# Shaping a minibinder against yeast IMP3

We start with a 63-residue, three-helix minibinder that lays its first helix across a helical face of its target. That target is the U3 small nucleolar ribonucleoprotein protein IMP3 from Saccharomyces cerevisiae. Every structure and binding outcome here is computed, with nothing measured.

Target: MVRKLKHHEQKLLKKVDFLEWKQDQGHRDTQVMRTYHIQNREDYHKYNRICGDIRRLANKLSLLPPTDPFRRKHEQLLLDKLYAMGVLTTKSKISDLENKVTVSAICRRRLPVIMHRLKMAETIQDAVKFIEQGHVRVGPNLINDPAYLVTRNMEDYVTWVDNSKIKKTLLRYRNQIDDFDFS

Starting design: MRIKLEAMIILLYLLVLLGSPDEDFNNYADDAYREGDKISEEDKREIVKEIEKVKEMFKRKKQ

Folding the sequences together gives this model.
Amino acid sequence: MVRKLKHHEQKLLKKVDFLEWKQDQGHRDTQVMRTYHIQNREDYHKYNRICGDIRRLANKLSLLPPTDPFRRKHEQLLLDKLYAMGVLTTKSKISDLENKVTVSAICRRRLPVIMHRLKMAETIQDAVKFIEQGHVRVGPNLINDPAYLVTRNMEDYVTWVDNSKIKKTLLRYRNQIDDFDFS
Amino acid sequence: MRIKLEAMIILLYLLVLLGSPDEDFNNYADDAYREGDKISEEDKREIVKEIEKVKEMFKRKKQ
Repeated sequence: MVRKLKHHEQKLLKKVDFLEWKQDQGHRDTQVMRTYHIQNREDYHKYNRICGDIRRLANKLSLLPPTDPFRRKHEQLLLDKLYAMGVLTTKSKISDLENKVTVSAICRRRLPVIMHRLKMAETIQDAVKFIEQGHVRVGPNLINDPAYLVTRNMEDYVTWVDNSKIKKTLLRYRNQIDDFDFS
Repeated sequence: MRIKLEAMIILLYLLVLLGSPDEDFNNYADDAYREGDKISEEDKREIVKEIEKVKEMFKRKKQ
């Protein structure tokens, strides 16, 4: 059990939670967690913090002159990092980040979501089970954490563990569908 | 206000939160040290302190 909070700490947390709940009328975190089968609410809050920090960084850089080499460098570093992570799917400008960088965009980089998109699993829920059971590698590493974020470059290296029952089933399926799925 | 220092700190934390490879984090940390050298000694000490703090956070997460 986590350490129990003191009385005034509990009152402060309840007050903050109530105000935050009142302003979040759409229950956005619950909807996103259901859509992407996220079981840990801390992940939603982490991704929301990432989005906020990206906005803060862009705003801070906008205070510098547009010709400042520091500003140009850091804007490009940010854009390159987000593109490499796959959060940005196209080459983008700093002004595009407000619309393109969302919690859902980060959630789509989670390993089970990537596996579903690559047709390695019929549902995201199935992909979560396969990952937790230790059937999935990303590159040389076995990944058993469904919260693992897959970069654009590593998408091509998401594979089954060699002797897994799921890999054997997938090979049978490809043989029945002919050479369209050989890659 | 020290806009550049704040931007570097934000980017350091983003690299940790996004699960960046050690190489990407270390490369930017080196760049941040070099940018700190171009400013004041106070800013340099602050960025060094934040880099070490973020390195410890990253190290603890991997254990």

In the middle of helix 1, the binder's I10, L11 and L14 cover a hydrophobic strip formed by the target's I50, I54 and L57. The helix begins beside target L64 and F70 and ends near target K46 and K81. From helix 2, the binder's Y28 hydrogen-bonds to target H74. At each step, we compare one mutation with the parent, the best design so far.

## 1. L18F

The binder's L18, at the end of helix 1, rests against target I50 and K81. With phenylalanine there, predicted binding is about the same, so leucine stays. The ring also reaches target L82 and M85, but touching more surface brings no evident gain.

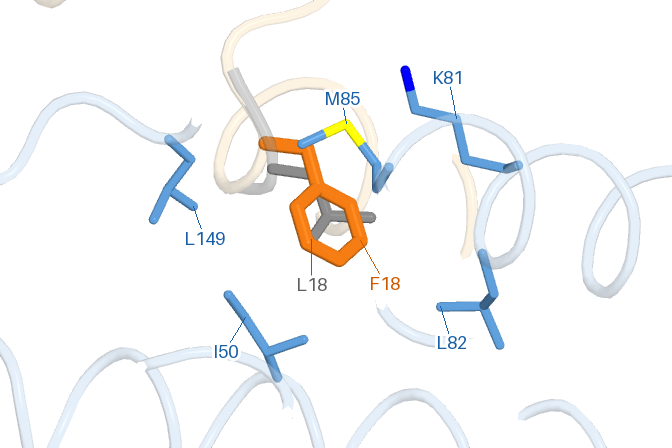
L18F, with the old side chain gray, the new one orange, and target I50, K81, L82 and M85 blue. Here and below, any dashes link polar atoms that lie close in one sampled model; the text follows the consensus of the predictions, so the two can differ.

## 2. K4L

Early in helix 1, K4 lies against target L64 and F70 and forms a salt bridge with target D68. Leucine scores far below the parent and is dropped. The binder can no longer be placed reliably. The lost charge pair is one suspect, but we have no trustworthy contacts to check.

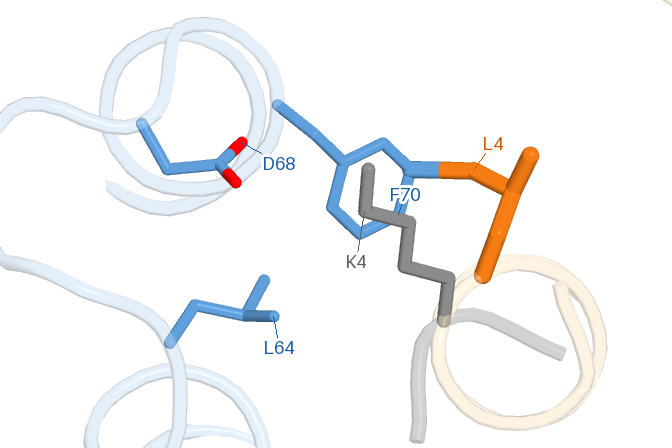
K4L with target L64, D68 and F70.

## 3. L18K

Now we put lysine in place of L18, the neighbour of target I50 and K81. The modelled interaction gets much weaker, and we keep leucine. No convincing bound arrangement emerges, plausibly because a positive charge sits poorly between a hydrophobic side chain and another lysine.

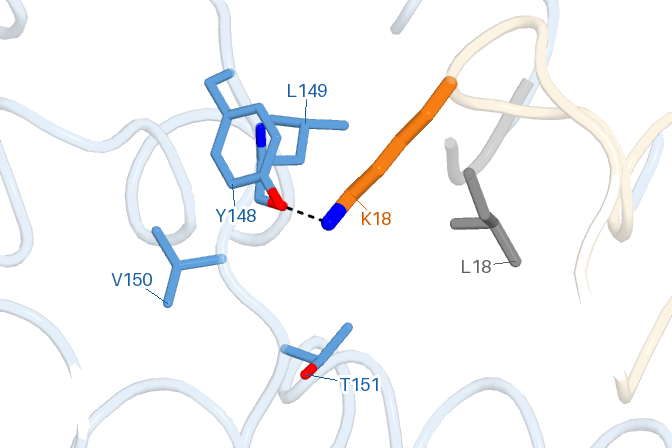
L18K, with the old binder overlaid on the new pose, and target Y148, L149, V150 and T151.

## 4. L17K

Next door, L17 touches target K46, R49 and I50, and its backbone hydrogen-bonds to that K46. Lysine scores above the parent, and we carry it forward. It gives up the K46 and R49 contacts, keeps I50 and forms a salt bridge with target D53. Lysine probably suits this spot because its carbon stem can cover hydrophobic surface while its tip reaches an acid.

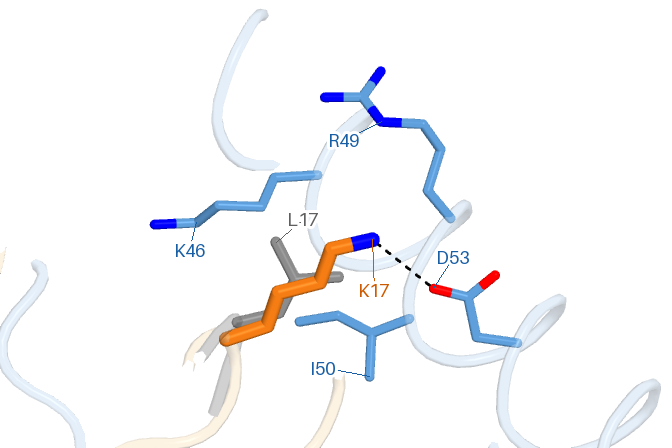
L17K among target K46, R49, I50 and D53.

## 5. L18F

With K17 in place, we try phenylalanine at L18, which still meets target I50 and K81. Predicted binding is probably weaker, so the parent stands. The ring adds target L82 and M85, but the binder's I3 loses target K60 and L64, and its A7 loses target F70. Bulk at one end of the helix may shift the other.

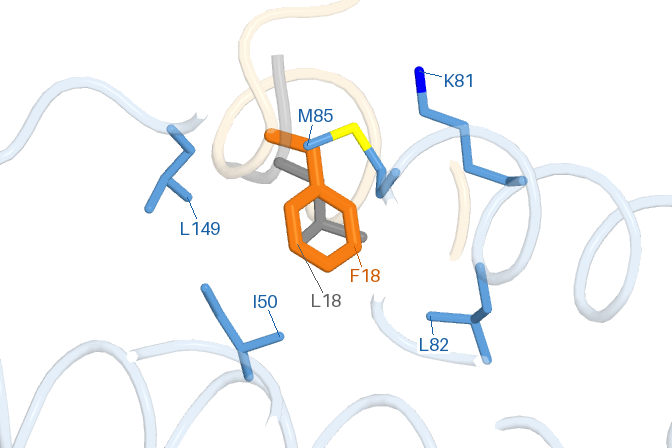
L18F beside target I50, K81, L82 and M85.

## 6. K4I

Here isoleucine replaces K4, which contacts target L64, D68 and F70. The variant scores level with the parent, and we keep lysine. Isoleucine retains only F70, while the binder's S20 and E35 lose target K81 and F70, respectively. So the salt bridge looks dispensable in this parent, and the contacts don't explain why leucine fared so differently in the earlier one.

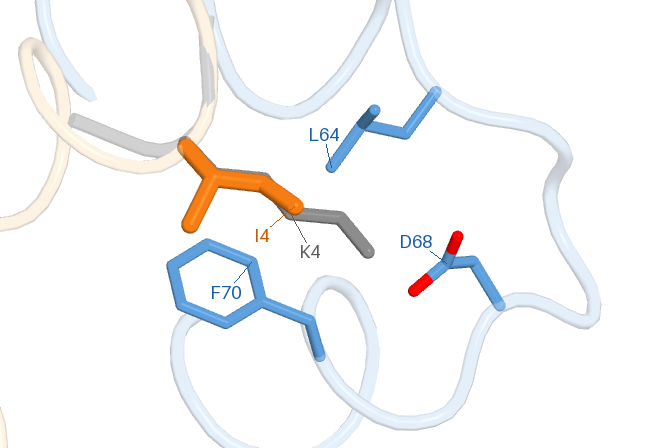
K4I with target L64, D68 and F70.

## 7. E56K

Over on helix 3, we reverse the charge of E56, which has no lasting contact with the target. Predicted binding hardly moves, and glutamate stays. Lysine finds no partner either, presumably because this position lies outside the interface.

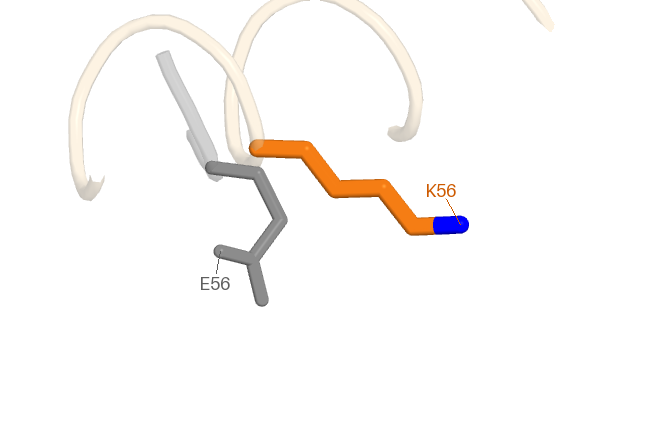
E56K, with no target residue close enough to draw.

## 8. L14V

Back on helix 1, L14 nestles against target I50, D53 and I54. Shortening it to valine is expected to hurt, so we leave it alone. Valine loses I50, which suggests that reach matters here. Elsewhere, the binder's D24 pairs with target K81, but its K17 comes close to the similarly charged target R49.

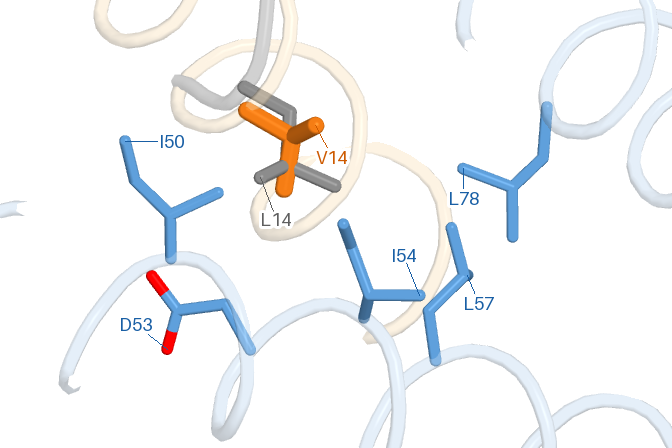
L14V facing target I50, D53, I54, L57 and L78.

## 9. L11Y

At the centre of helix 1, L11 touches target L57 and L77. With tyrosine, the modelled interaction gets stronger, giving us a new parent. Y11 has the same two partners, and the binder's D24 gains a salt bridge to target K81. That bridge also appeared with L14V, so the likelier explanation is that the ring fills the space more fully.

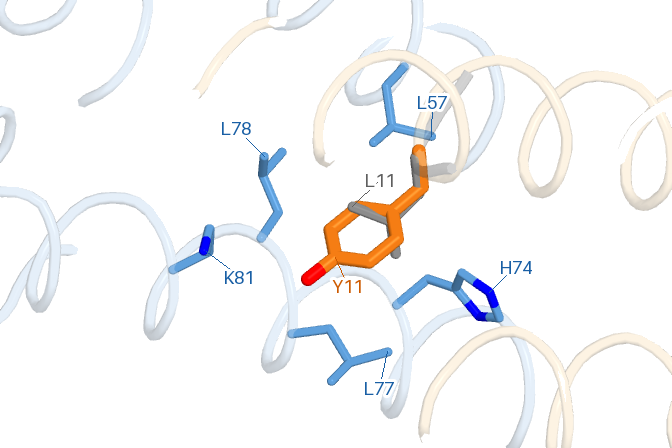
L11Y among target L57, H74, L77, L78 and K81.

## 10. K38E

K38, on helix 2, makes no persistent target contact. Glutamate there scores below the parent and is set aside. It sits near target D68, where the two negative charges probably repel. The binder's E35 also trades its contact with target F70 for a salt bridge to target K73.

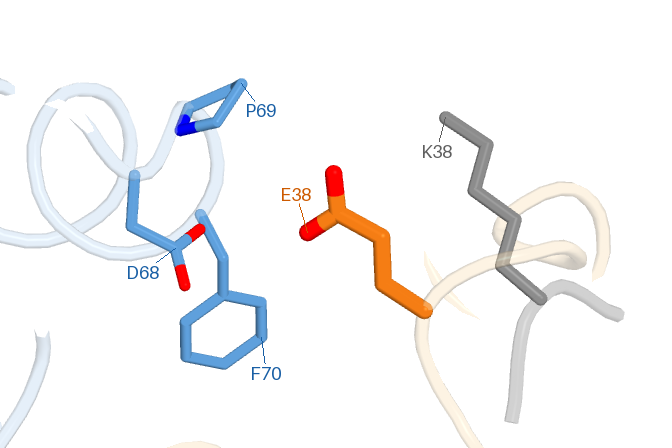
K38E, with the old binder overlaid on the new pose, and target D68, P69 and F70.

## 11. A7D

The small A7 of helix 1 tucks against target F70. When it becomes aspartate, predicted binding is far weaker, so alanine remains. The prediction settles on no dependable complex. A likely reason is the cost of pulling a charged group out of water and pressing it against a hydrophobic ring.

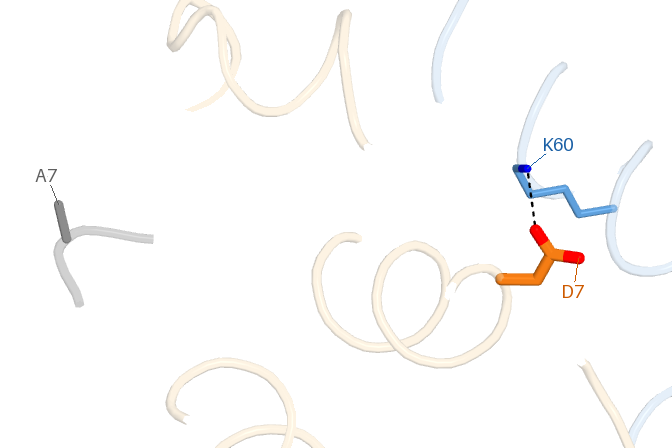
A7D, with the old binder overlaid on the new pose, and target K60.

## 12. M8W

The binder's M8 also leans on target F70. Tryptophan scores far below the parent, and we keep methionine. The new ring only grazes target F70 and H74. Helix 1 picks up other contacts, but the binder's L14, D31 and E35 lose target D53, K73 and F70, respectively. A large, rigid ring may not fit where flexible methionine does.

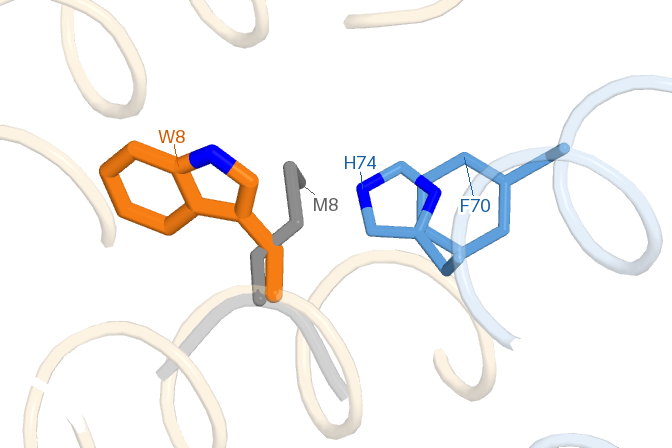
M8W beside target F70 and H74.

## 13. D31E

On helix 2, D31 rests against target K73 and forms a salt bridge with it. Lengthening it to glutamate is expected to help slightly, and this becomes the parent. Yet E31 only brushes K73, so the contacts don't account for the small gain.

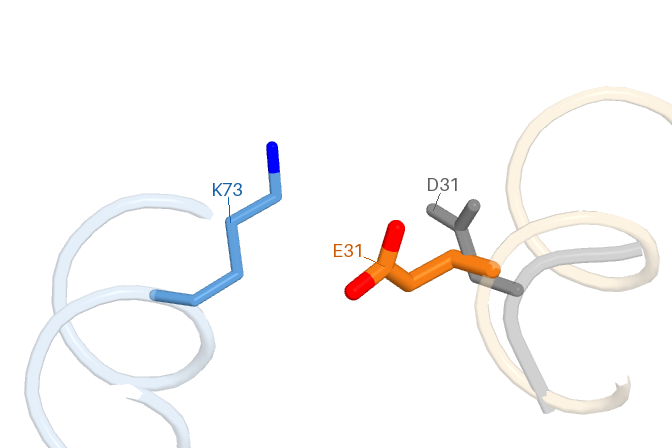
D31E with target K73.

## 14. L18F

In this parent, we swap L18, still against target I50 and K81, for phenylalanine. The modelled interaction gets weaker, and leucine stays. The ring again reaches target L82 and M85, and the binder's R2 and E6 meet the target's N-terminus. But the binder's A7 and E35 leave target F70, and its D24 loses target K81. Accommodating the ring seems to cost contacts elsewhere.

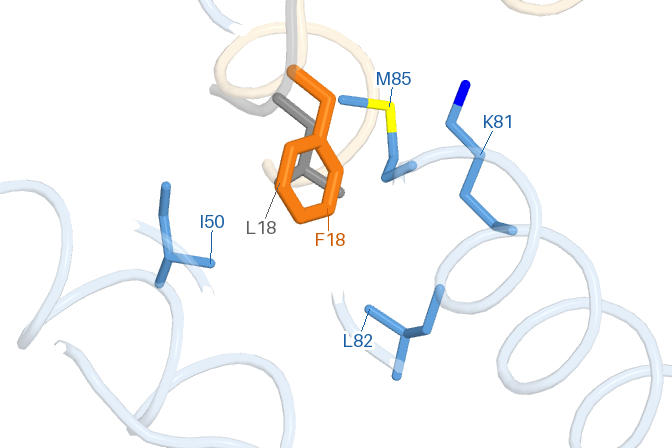
L18F with target I50, K81, L82 and M85.

## 15. D24E

Early in helix 2, D24 forms a salt bridge with target K81. Predicted binding is weaker with glutamate, so we retain aspartate. E24 keeps the bridge and lies along K81, and helix 1 gains contacts, but the binder's E35 leaves target F70. These mixed changes offer no clear explanation.

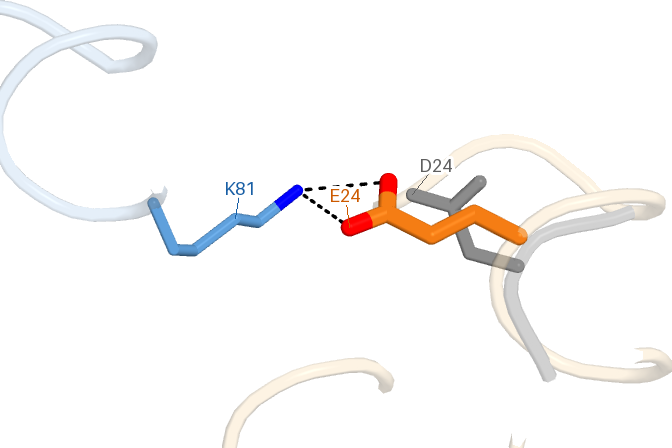
D24E, with the old binder overlaid on the new pose, and target K81.

## 16. E35F

Further along helix 2, E35 touches target F70. Phenylalanine scores below the parent and is not kept. Its ring finds no stable contact, and the binder's S20 and D24 lose their polar links to target K81, although other links form. Offering one aromatic ring to another apparently isn't enough to make them meet.

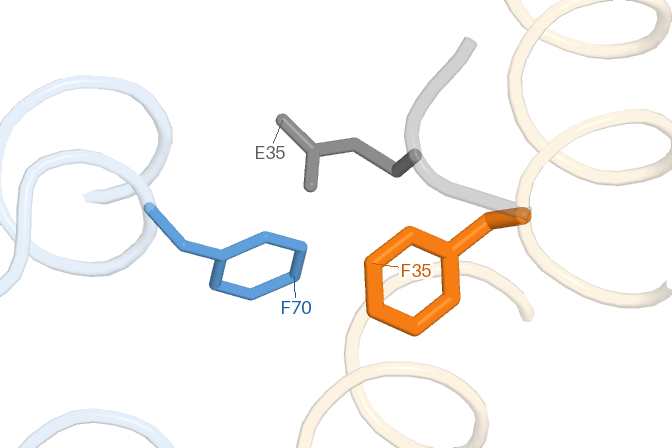
E35F with target F70.

## 17. I39G

I39 sits in the loop after helix 2, with no sustained target contact. Changing it to glycine is expected to hurt, and isoleucine stays. Glycine has no partner either, yet among other shifts the binder's I3, A7 and L15 lose target K60, F70 and K81, respectively. A looser loop may support the binding helix less well.

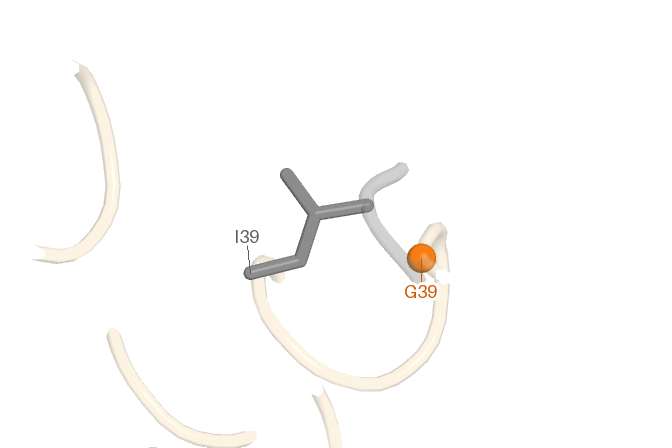
I39G, with no target residue near enough to show.

## What IMP3 wants from a binder

The best design in the series carries L17K, L11Y and D31E. It scores far above the start, and its interface is predicted with confidence.

Final design: MRIKLEAMIIYLYLLVKLGSPDEDFNNYADEAYREGDKISEEDKREIVKEIEKVKEMFKRKKQ

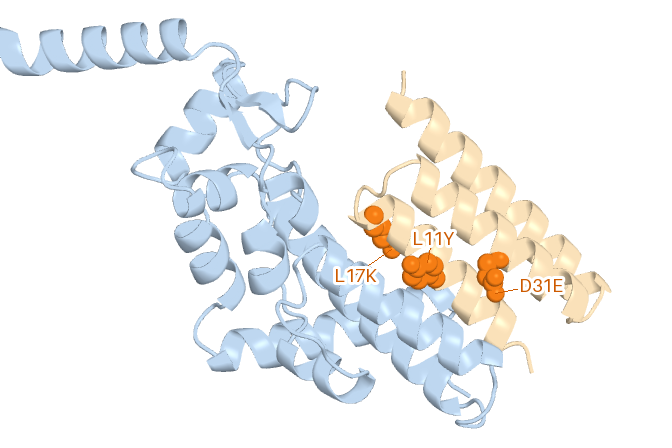
The final complex, with the target pale blue, the binder pale orange, and its changed side chains Y11, K17 and E31 as orange spheres.

The predictions favor a largely hydrophobic face on helix 1. At its centre, I10 covers target L57, tyrosine at 11 spans target L57 and L77, and leucine at 14 is preferred to valine. Against target F70, they favor small alanine at 7 and flexible methionine at 8. Position 18 suits leucine, with phenylalanine neutral at best.

Around that core, they favor lysine at 17 beside target D53, aspartate at 24 beside target K81 and, slightly, glutamate at 31. The binder's E6 and Y28 add polar links to target K60 and H74. Lysine is a sound choice at 4, where isoleucine is tolerated in one parent and leucine scores far lower in another.

The predictions argue against aspartate at 7, lysine at 18, bulky rings at 8 or 35, an acid at 38 near target D68, and glycine at 39. Judge each side chain by the whole modelled interface, because a contact gained in one place can cost others far away.